# Tuning a minibinder against a tail assembly chaperone

Target, a tail assembly chaperone (possibly one domain of it): MTAAAQNDIIAQARRRYLAANPLRINSAPTVDIASGKPGEPFRIPNIGDMQIIGCKLGMEYLAICHDDDAVQEWINTAMAIMKDPGLLGILFANVFRGVNVVIGNMIEGAGARTRMQQLAAEAWSRDFSEPFPSEDDDTADYAPETEPW

Starting minibinder, 64 residues: MIKRVVKSLLKDEKDQELIAMVVEAYLKEIGKTEDSVSEDFVRDVALAAIIWYSKKGKKFEFKD

Backbone model:
Amino acid sequence: MTAAAQNDIIAQARRRYLAANPLRINSAPTVDIASGKPGEPFRIPNIGDMQIIGCKLGMEYLAICHDDDAVQEWINTAMAIMKDPGLLGILFANVFRGVNVVIGNMIEGAGARTRMQQLAAEAWSRDFSEPFPSEDDDTADYAPETEPW
Amino acid sequence: MIKRVVKSLLKDEKDQELIAMVVEAYLKEIGKTEDSVSEDFVRDVALAAIIWYSKKGKKFEFKD
């Protein structure tokens, strides 16, 4: 079975789940700051549903993360599930909660923890404002390091 | 547990009390108790409440 065929099977399972389990909406109570009395209720997605969907999205990501087009479709799906961009942060927090132990165990099992730490340190140390190096970079690469940003 | 979670997010004690009250009210509305939900569930409700008040102009100071 090809990688594209596996991605289709996963996407079909996701679509079936979301159709059968639409994200519920709760009307949550609030407090009026000025008076301390009950405020206007607000409608938010069911937090339990967001947590479950986040975990499932996280497992899907692990299966497709090597495929840039599949990742983009995954992101678009997450945005379409959440109508409110402010709540995407909560959904993505649950994606990470859903996979962090699995990813952590895989990194430890592969003996790759030190390498991942090194890559992370290098990523924060690297200056991404510079052009990517090229074959003729030696002739052009010196001038800017001593210049203002 | 609610107070501990909210305290971990916010610096100001009055803000902590406001958000904790809303989290407690939300749990009551959905028929749950503090003992029946996770800290992550409480944190997500607290963040949703913080977002709601922030859209209405309230400023929160978050812990580091």
């Amino acid at each position: 079975m090809t990688a594209a065929a596996q991605n289709d099977i996963i996407a079909q399972a996701r679509r079936r789940y979301l159709a059968a389990n639409p994200l519920r909406i709760n009307s949550a109570p609030t407090v009026d700051i000025a008076s301390g009395k009950p405020g206007e209720p607000f409608r938010i997605p069911n937090i339990g549903d967001m947590q479950i969907i986040g975990c499932k999205l996280g497992m899907e990501y692990l299966a497709i993360c090597h495929d840039d087009d599949a990742v983009q479709e995954w992101i678009n799906t997450a945005m379409a599930i959440m109508k409110d961009p402010g709540l995407l942060g909560i959904l993505f927090a649950n994606v990470f909660r859903g996979v962090n132990v699995v990813i952590g165990n895989m990194i430890e099992g592969a003996g790759a923890r030190t390498r991942m730490q090194q890559l992370a340190a290098e990523a924060w140390s690297r200056d991404f404002s510079e052009p990517f190096p090229s074959e003729d970079d030696d002739t052009a690469d010196y001038a800017p390091e001593t210049e203002p940003w | 547990m609610i107070k501990r979670v909210v305290k971990s997010l916010l610096k100001d004690e009055k803000d902590q009390e406001l958000i904790a009250m809303v989290v407690e009210a939300y749990l009551k509305e959905i028929g749950k108790t503090e003992d029946s939900v996770s800290e992550d569930f409480v944190r997500d409700v607290a963040l949703a409440a913080i977002i709601w008040y922030s859209k209405k102009g309230k400023k929160f100071e978050f812990k580091d």

The site combines target strands and loops (Asn26 to Ile33, Glu40 to Asn46) with helices bearing Ile47, Gln51, Ile90, Asn94 and Arg97. Target Phe42, Ile44 and Ile47 form a hydrophobic patch, while Glu40, Asp84 and Arg97 supply charges. The binder docks through helices 2 and 3.

Every structure and outcome here is computed rather than measured. Each round makes replacements in the best design so far, called the reference. Replaced residues always belong to the binder.

## Round 1: Leu47→Gln + Tyr53→Asn

In helix 3, Leu47 rests on target Ile90, while Tyr53 touches target Ile33 and hydrogen bonds to the target's Val31 backbone. Checked in silico, the pair looks like a wash, so the starting design stays.

Gln47 still reaches target Ile90, but Asn53 has no lasting partner. The tyrosine's contacts seem dispensable, though new packing between binder Ile51 and target Leu87 may compensate.

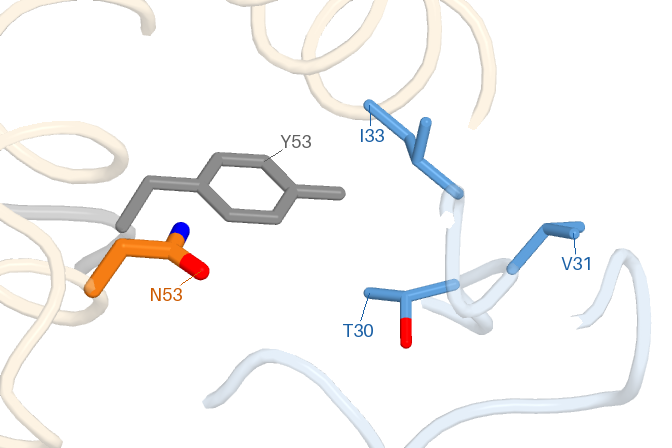
Tyr53→Asn beside target Thr30, Val31 and Ile33, with the old side chain gray, the new one orange and target residues blue. The close-ups each come from a single predicted structure, whose polar contacts are dashed; the text counts only contacts that most of the models share.

## Round 2: Met21→Lys + Trp52→Tyr + Phe62→Leu

Met21 in helix 2 touches target Val31, Trp52 in helix 3 covers target Thr30 and Phe42, and loop residue Phe62 makes no stable contact. The resulting binder is predicted to be about as tight as the reference and is not kept.

Lys21 lets go of the target, and Leu62 stays uninvolved. Tyr52 preserves the packing and adds a hydrogen bond to the target's Glu40 backbone, so gain and loss may cancel.

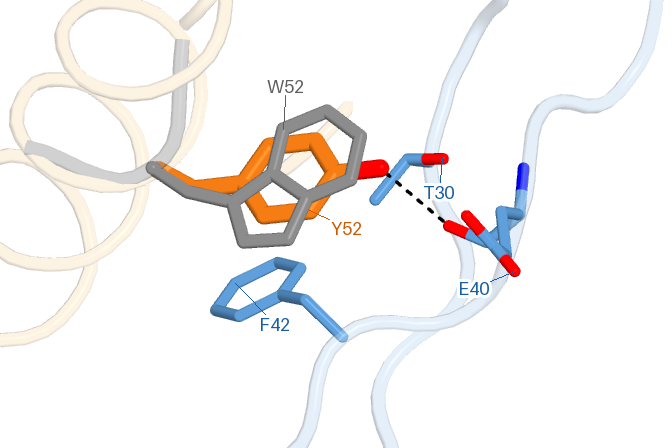
Trp52→Tyr with target Thr30, Glu40 and Phe42.

## Round 3: Ala25→Glu + Ala48→Leu

Ala25 in helix 2 sits against target Pro29, and Ala48 in helix 3 against target Ile44. This variant is predicted to lower affinity and is dropped.

Glu25 keeps its partner. Leu48 additionally reaches target Phe42, Leu87 and Ile90, while binder Asp44 loses its hydrogen bond to target Gln51. Extra bulk at either position may disturb how the helices sit, despite the added contacts.

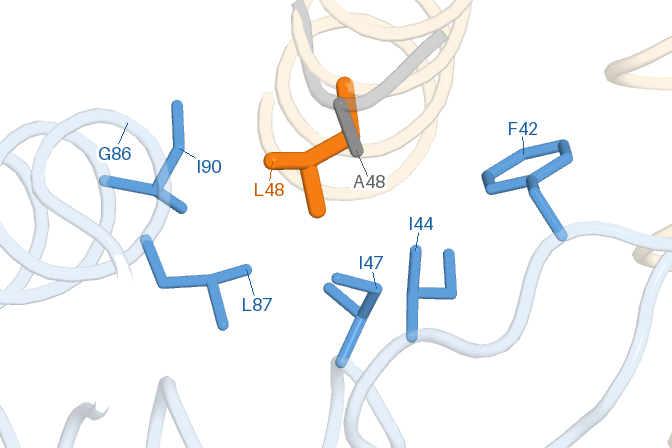
Ala48→Leu among target Phe42, Ile44, Leu87 and Ile90.

## Round 4: Leu18→Phe + Met21→Phe

These helix 2 residues lie against target Ile33 and Val31, respectively. According to the prediction, the replacements make the binder no better or worse at holding the target, and the reference stands.

Both rings inherit the old partners, with some reshuffling of packing nearby. This target loop apparently gains little from larger hydrophobic side chains.

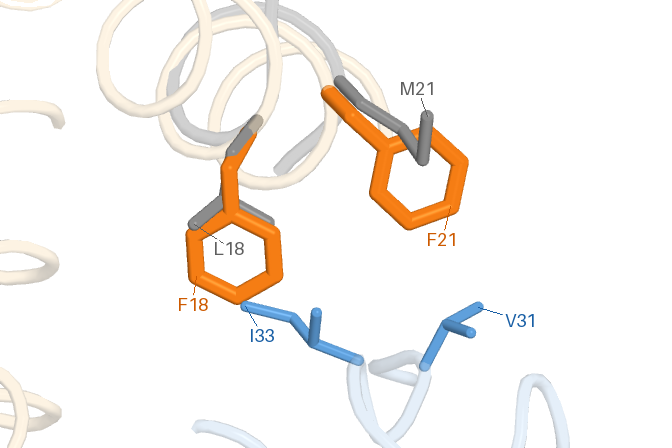
Leu18→Phe + Met21→Phe with target Val31 and Ile33.

## Round 5: Arg43→Glu + Lys55→Phe

On helix 3, Arg43 sits near the like charge of target Arg97, and Lys55 forms a salt bridge with target Asp84. The computed result is weaker binding, so neither replacement is kept.

Glu43 now pairs with target Arg97, while Phe55 trades its salt bridge for contact with target Gly86. Losing the charge at 55 plausibly costs more than the new pair returns.

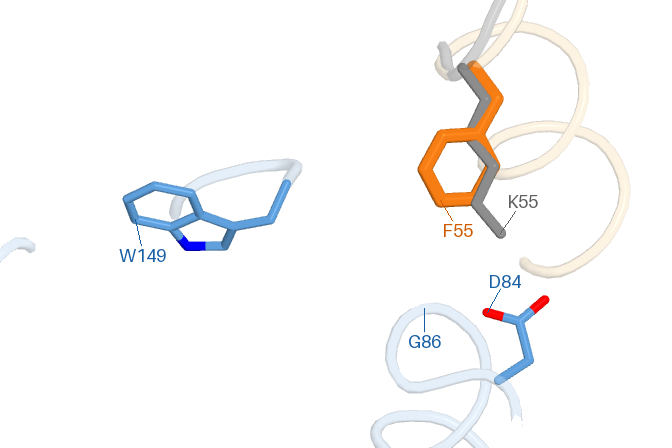
Lys55→Phe with target Asp84, Gly86 and Trp149.

## Round 6: Asp40→Tyr + Ala49→Pro + Lys56→His

Along helix 3, Asp40 forms a salt bridge with target Arg97, while Ala49 and Lys56 only graze target Phe42 and Glu40, respectively. With these replacements, the binder is expected to grip more loosely, and the reference stays.

Tyr40 touches target Arg97 without pairing charges, Pro49 meets target Phe42, and His56 has no stable partner. Helix 2 also loses some packing. Proline is a natural suspect because it disrupts helical hydrogen bonding, but its effect is not isolated.

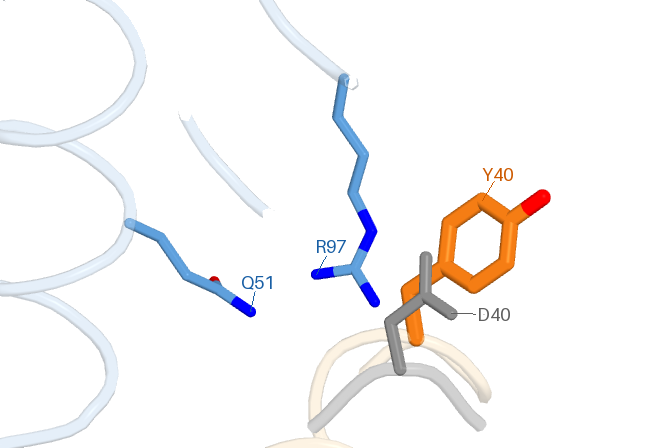
Asp40→Tyr with target Gln51 and Arg97.

## Round 7: Leu18→Lys + Asp44→Asn

Leu18 touches target Ile33. Asp44 in helix 3 rests on target Ile90, hydrogen bonds to target Gln51 and Asn94, and pairs with target Arg97. In silico this looks like a downgrade, and it is discarded.

Lys18 keeps its contact and adds a hydrogen bond to that residue's backbone. Asn44 still bonds to target Asn94 but loses the other hydrogen bond and the salt bridge, which is the likelier cost.

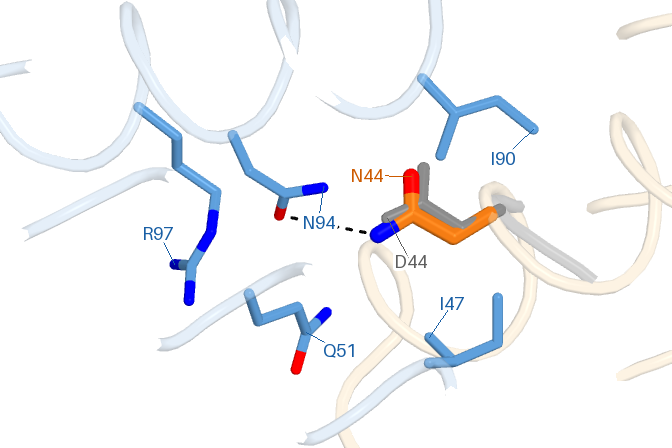
Asp44→Asn with target Ile47, Gln51, Ile90, Asn94 and Arg97.

## Round 8: Asp40→Trp + Ala48→Trp

Asp40 pairs with target Arg97, and Ala48 faces target Ile44. The double tryptophan variant is modelled as a looser binder than the reference and is set aside.

Trp40 retains packing but no salt bridge. Trp48 extends to target Leu87 and Ile90, while helix 2 loses contact with target Val31 and Ile47. As in round 3, bulk at 48 may push the binder out of position.

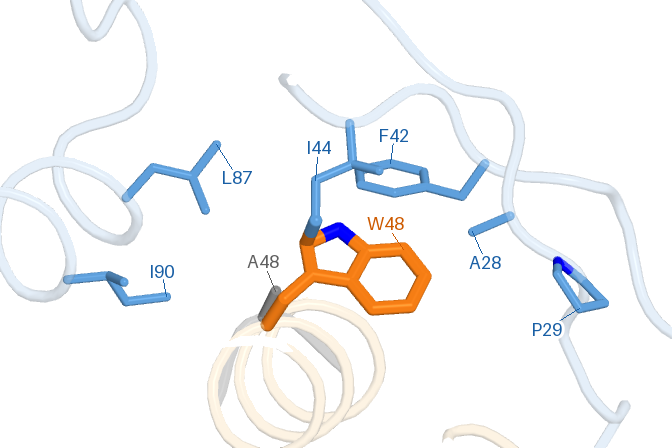
Ala48→Trp among target Phe42, Ile44, Leu87 and Ile90.

## Round 9: Ala25→Ser + Trp52→His

Ala25 touches target Pro29, and Trp52 lies on target Thr30 and Phe42. The variant is predicted to enhance affinity and becomes the reference.

Ser25 hydrogen bonds to the target's Pro29 backbone. His52 bonds to the target's Glu40 backbone while staying on Phe42. Binder Glu29 and Lys56 also gain packing on target Ala28 and Glu40, respectively. Compact polar groups seem to suit these loops, although Tyr52 makes a similar bond in round 2 without a net gain.

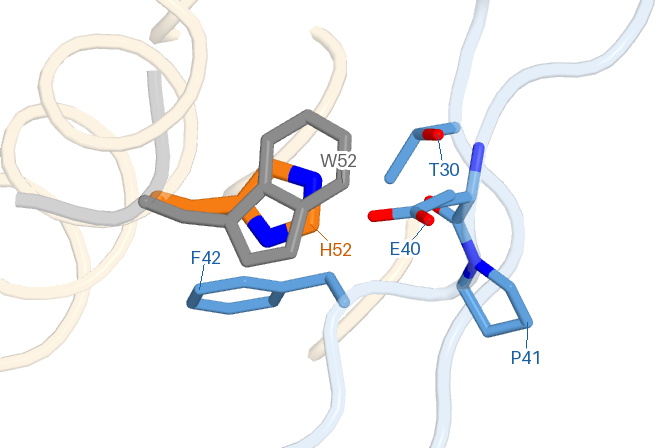
Trp52→His with target Thr30, Glu40, Pro41 and Phe42.

## Round 10: Ser25→Arg + Tyr53→Ala

Ser25 and Tyr53 bond to the target backbone at Pro29 and Val31, and the tyrosine also touches target Ile33. The prediction makes this binder far worse at holding the target, so it is dropped.

Arg25 only brushes the loop, Ala53 loses contact, and binder His52 loses its hold on target Glu40. Since round 1 tolerates losing the tyrosine, the long arginine is the stronger suspect.

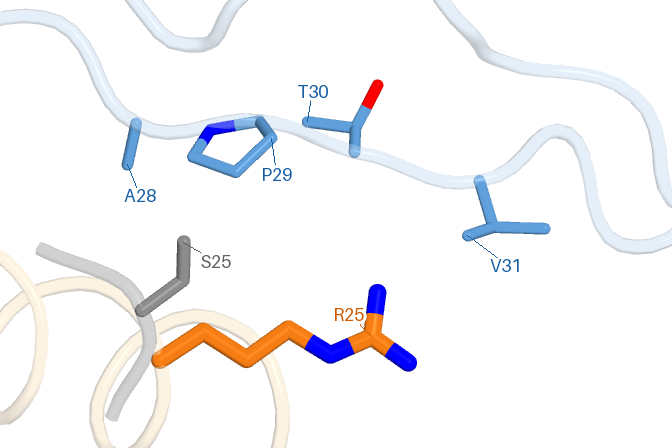
Ser25→Arg beside target Ala28, Pro29, Thr30 and Val31.

## Round 11: Phe41→Gln + Lys55→Arg

Toward opposite ends of helix 3, Phe41 touches target Ile47 and Lys55 pairs with target Asp84. Computed binding is tighter, and both replacements are carried forward.

Gln41 keeps the packing and hydrogen bonds to target Gln51, which binder Asp44 releases. Arg55 preserves the salt bridge. Binder Arg43 is no longer close to target Arg97, though binder Tyr26 loses its bond to target Asn26. Better polar matching may explain the gain, but neither replacement can be credited alone.

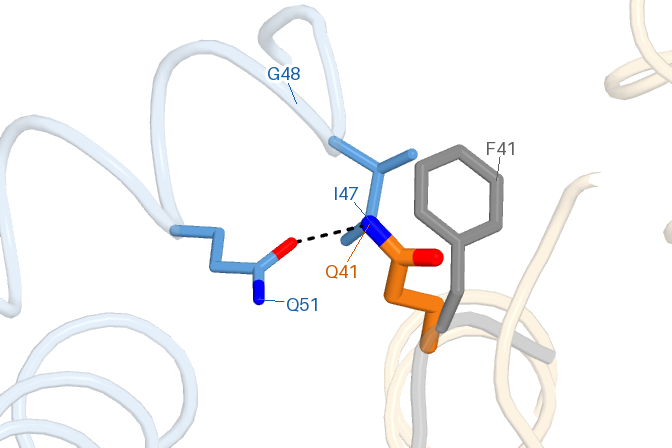
Phe41→Gln with target Ile47, Gly48 and Gln51.

## Round 12: Glu29→Met + Ala48→Leu

Glu29 in helix 2 lies along target Ser27 and Ala28, and Ala48 now touches target Phe42 and Ile44. Once both are replaced, the expected grip is looser, so the reference holds.

Met29 loses target Ser27, and Leu48 again reaches target Leu87 and Ile90. Another loss with a larger residue at 48 suggests limited room there, though Met29 may contribute.

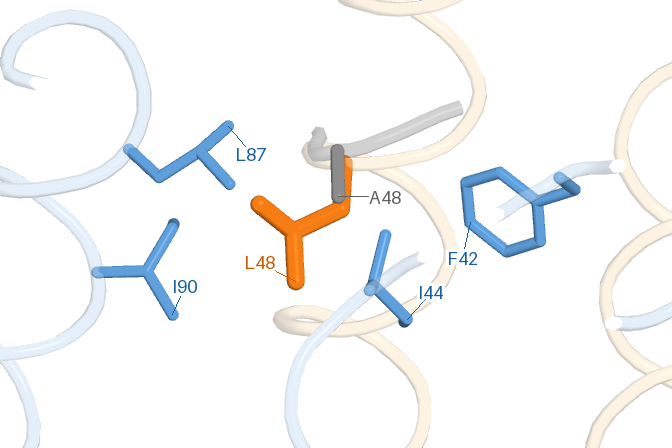
Ala48→Leu with target Phe42, Ile44, Leu87 and Ile90.

## Round 13: Gln41→Glu + Lys56→Arg

Gln41 touches target Ile47 and bonds to target Gln51, while Lys56 now forms a salt bridge with target Glu40. Checked computationally, this comes out about even and is not adopted.

Glu41 keeps the packing without the hydrogen bond, and Arg56 maintains the salt bridge. The bond to target Gln51 therefore may not be decisive.

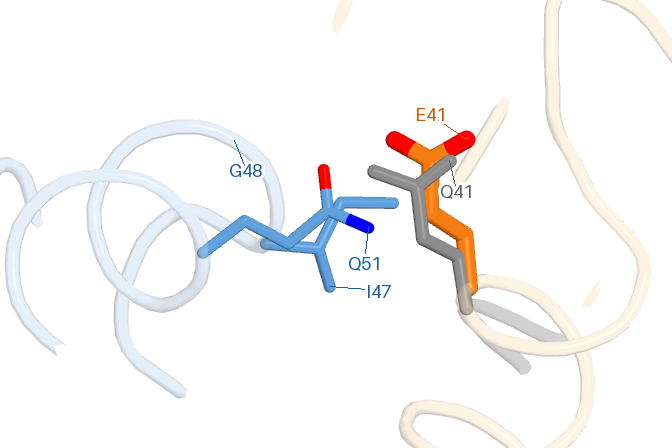
Gln41→Glu with target Ile47, Gly48 and Gln51.

## Round 14: Val22→Thr + Asp40→Asn + Lys56→Gln

Val22 in helix 2 touches target Thr30 and Phe42. Asp40 and Lys56 form salt bridges with target Arg97 and Glu40, respectively. The result is predicted to be a tighter binder and becomes the reference.

Thr22 keeps only target Phe42, while Asn40 and Gln56 touch their partners without salt bridges. Binder Met21 and Tyr53 release the target's Val31 to Ile33 stretch, and binder Arg43 is again near target Arg97. These changes are mostly losses and do not explain the improvement.

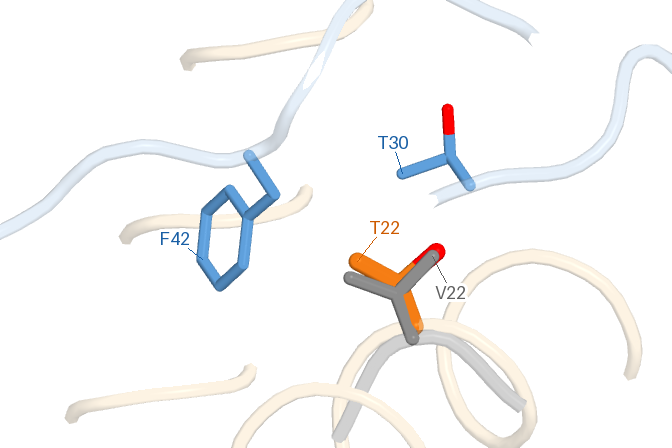
Val22→Thr with target Thr30 and Phe42.

## Round 15: Tyr26→Glu + Glu29→Met

Tyr26 in helix 2 nestles among target Ala28, Phe42, Ile44 and Ile47, bonding to the target backbone at Pro45 and Ile47. Glu29 touches target Ser27 and Ala28. The variant is computed to lower affinity and is not kept.

Met29 retains both partners. Glu26 touches target Asn26, Phe42 and Ile44 but loses the backbone bonds. A carboxylate is probably a poor substitute for an aromatic ring on this hydrophobic patch.

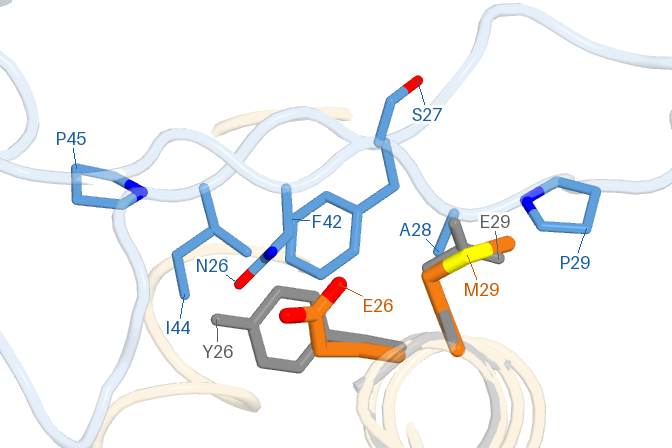
Tyr26→Glu + Glu29→Met with target Asn26, Ser27, Ala28, Phe42 and Ile44.

## Round 16: Glu29→Tyr + Ile30→Asn

These helix 2 neighbours follow a target strand, Glu29 on target Ser27 and Ala28, and Ile30 on target Asn26. By prediction, the replacements leave the binder worse at holding the target, and the reference stays.

Tyr29 shifts to target Ala28 and Pro29, while Asn30 bonds to target Asn26 and the target's Ser27 backbone. Binder Tyr26 moves from target Ala28 toward target Asn26. The new hydrogen bonds may not repay the altered packing and the cost of shedding water.

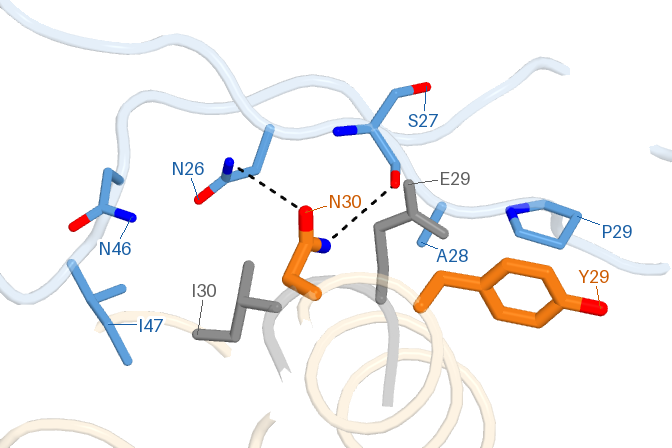
Glu29→Tyr + Ile30→Asn with target Asn26, Ser27, Ala28 and Pro29.

## Round 17: Tyr26→Ile + Ala49→Ser + Tyr53→Ile

Tyr26 spans the hydrophobic patch and bonds to the adjoining target backbone, Ala49 rests on target Phe42, and Tyr53 just grazes target Thr30. Computed binding is far weaker, and the variant is discarded.

Ile26 loses target Ile47 and the backbone bonds, Ser49 scarcely reaches target Phe42, and Ile53 picks up target Ile33. Binder Thr22 loses its packing and binder Ser25 its hydrogen bond. Hydrophobicity alone seems insufficient at 26, though the other replacements may share the blame.

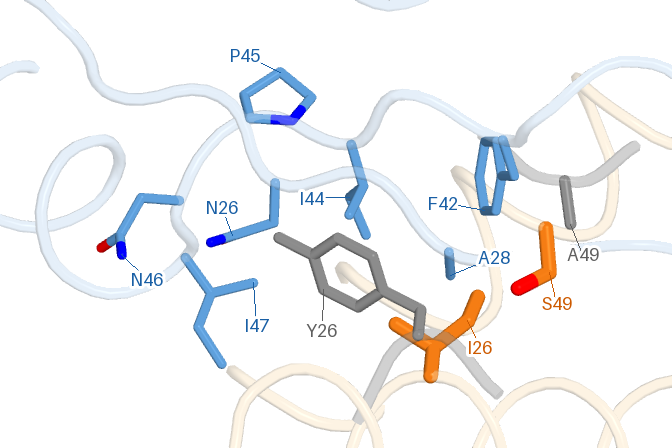
Tyr26→Ile + Ala49→Ser with target Ala28, Phe42, Ile44, Pro45 and Ile47.

## Round 18: Glu29→Asp + Asp44→Asn

Glu29 touches target Ser27 and Ala28, while Asp44 engages target Ile90, Asn94 and Arg97. With both replaced, the binder is predicted to grip far more loosely, so the reference is unchanged.

The shorter Asp29 loses target Ser27. Asn44 still rests on target Ile90 but has neither hydrogen bond nor salt bridge. Together with round 7, this suggests that the charge at 44 matters.

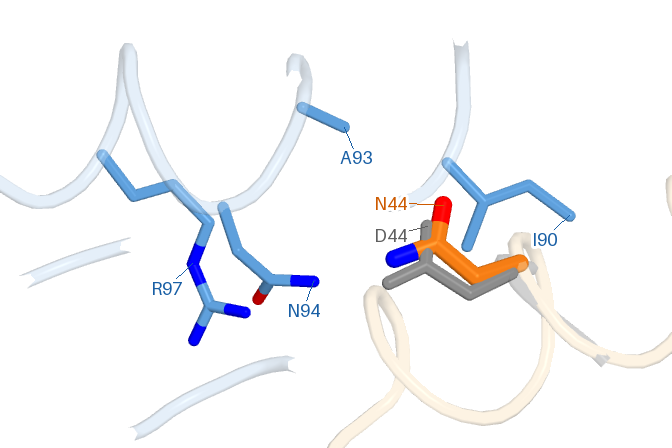
Asp44→Asn with target Ile90, Ala93, Asn94 and Arg97.

## The best design and what this target wants

The best design comes from round 14 and carries Val22→Thr + Ala25→Ser + Asp40→Asn + Phe41→Gln + Trp52→His + Lys55→Arg + Lys56→Gln. It is predicted to bind far better than the start, with a confidently modelled interface.

Final sequence: MIKRVVKSLLKDEKDQELIAMTVESYLKEIGKTEDSVSENQVRDVALAAIIHYSRQGKKFEFKD

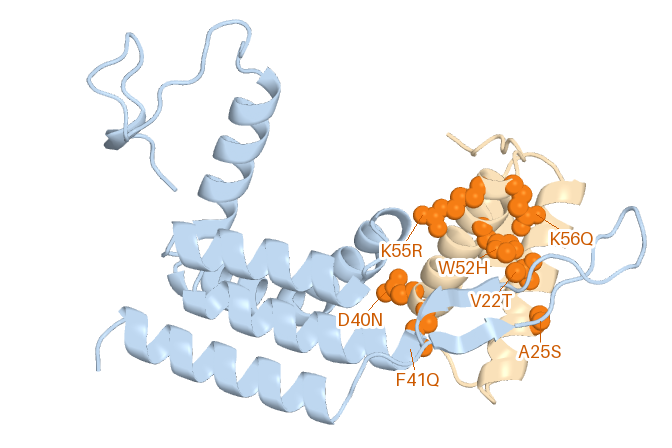
The final complex, with the target pale blue, the binder pale orange and side chains that differ from the start as orange spheres.

Because replacements always come in groups, preferences at single positions are inferences. The predictions favor two binder anchors: Tyr26, covering the hydrophobic patch while bonding to the target backbone, and Asp44, engaging target Asn94 and Arg97. They also favor alanine at binder positions 48 and 49, against target Phe42.

Around that core, the favored binder has Ser25 and His52 bonding to target loop backbones, Glu29 and Ile30 along the target strand, Gln41 by target Gln51, and a positive side chain at 55 facing target Asp84. Neutral amides serve at binder positions 40 and 56, and the contacts of binder Met21 and Tyr53 appear expendable.

The predictions argue against bulk at binder positions 25 and 48, large aromatics at 40, proline within helix 3, replacing Tyr26, and removing the charge at 44 or 55.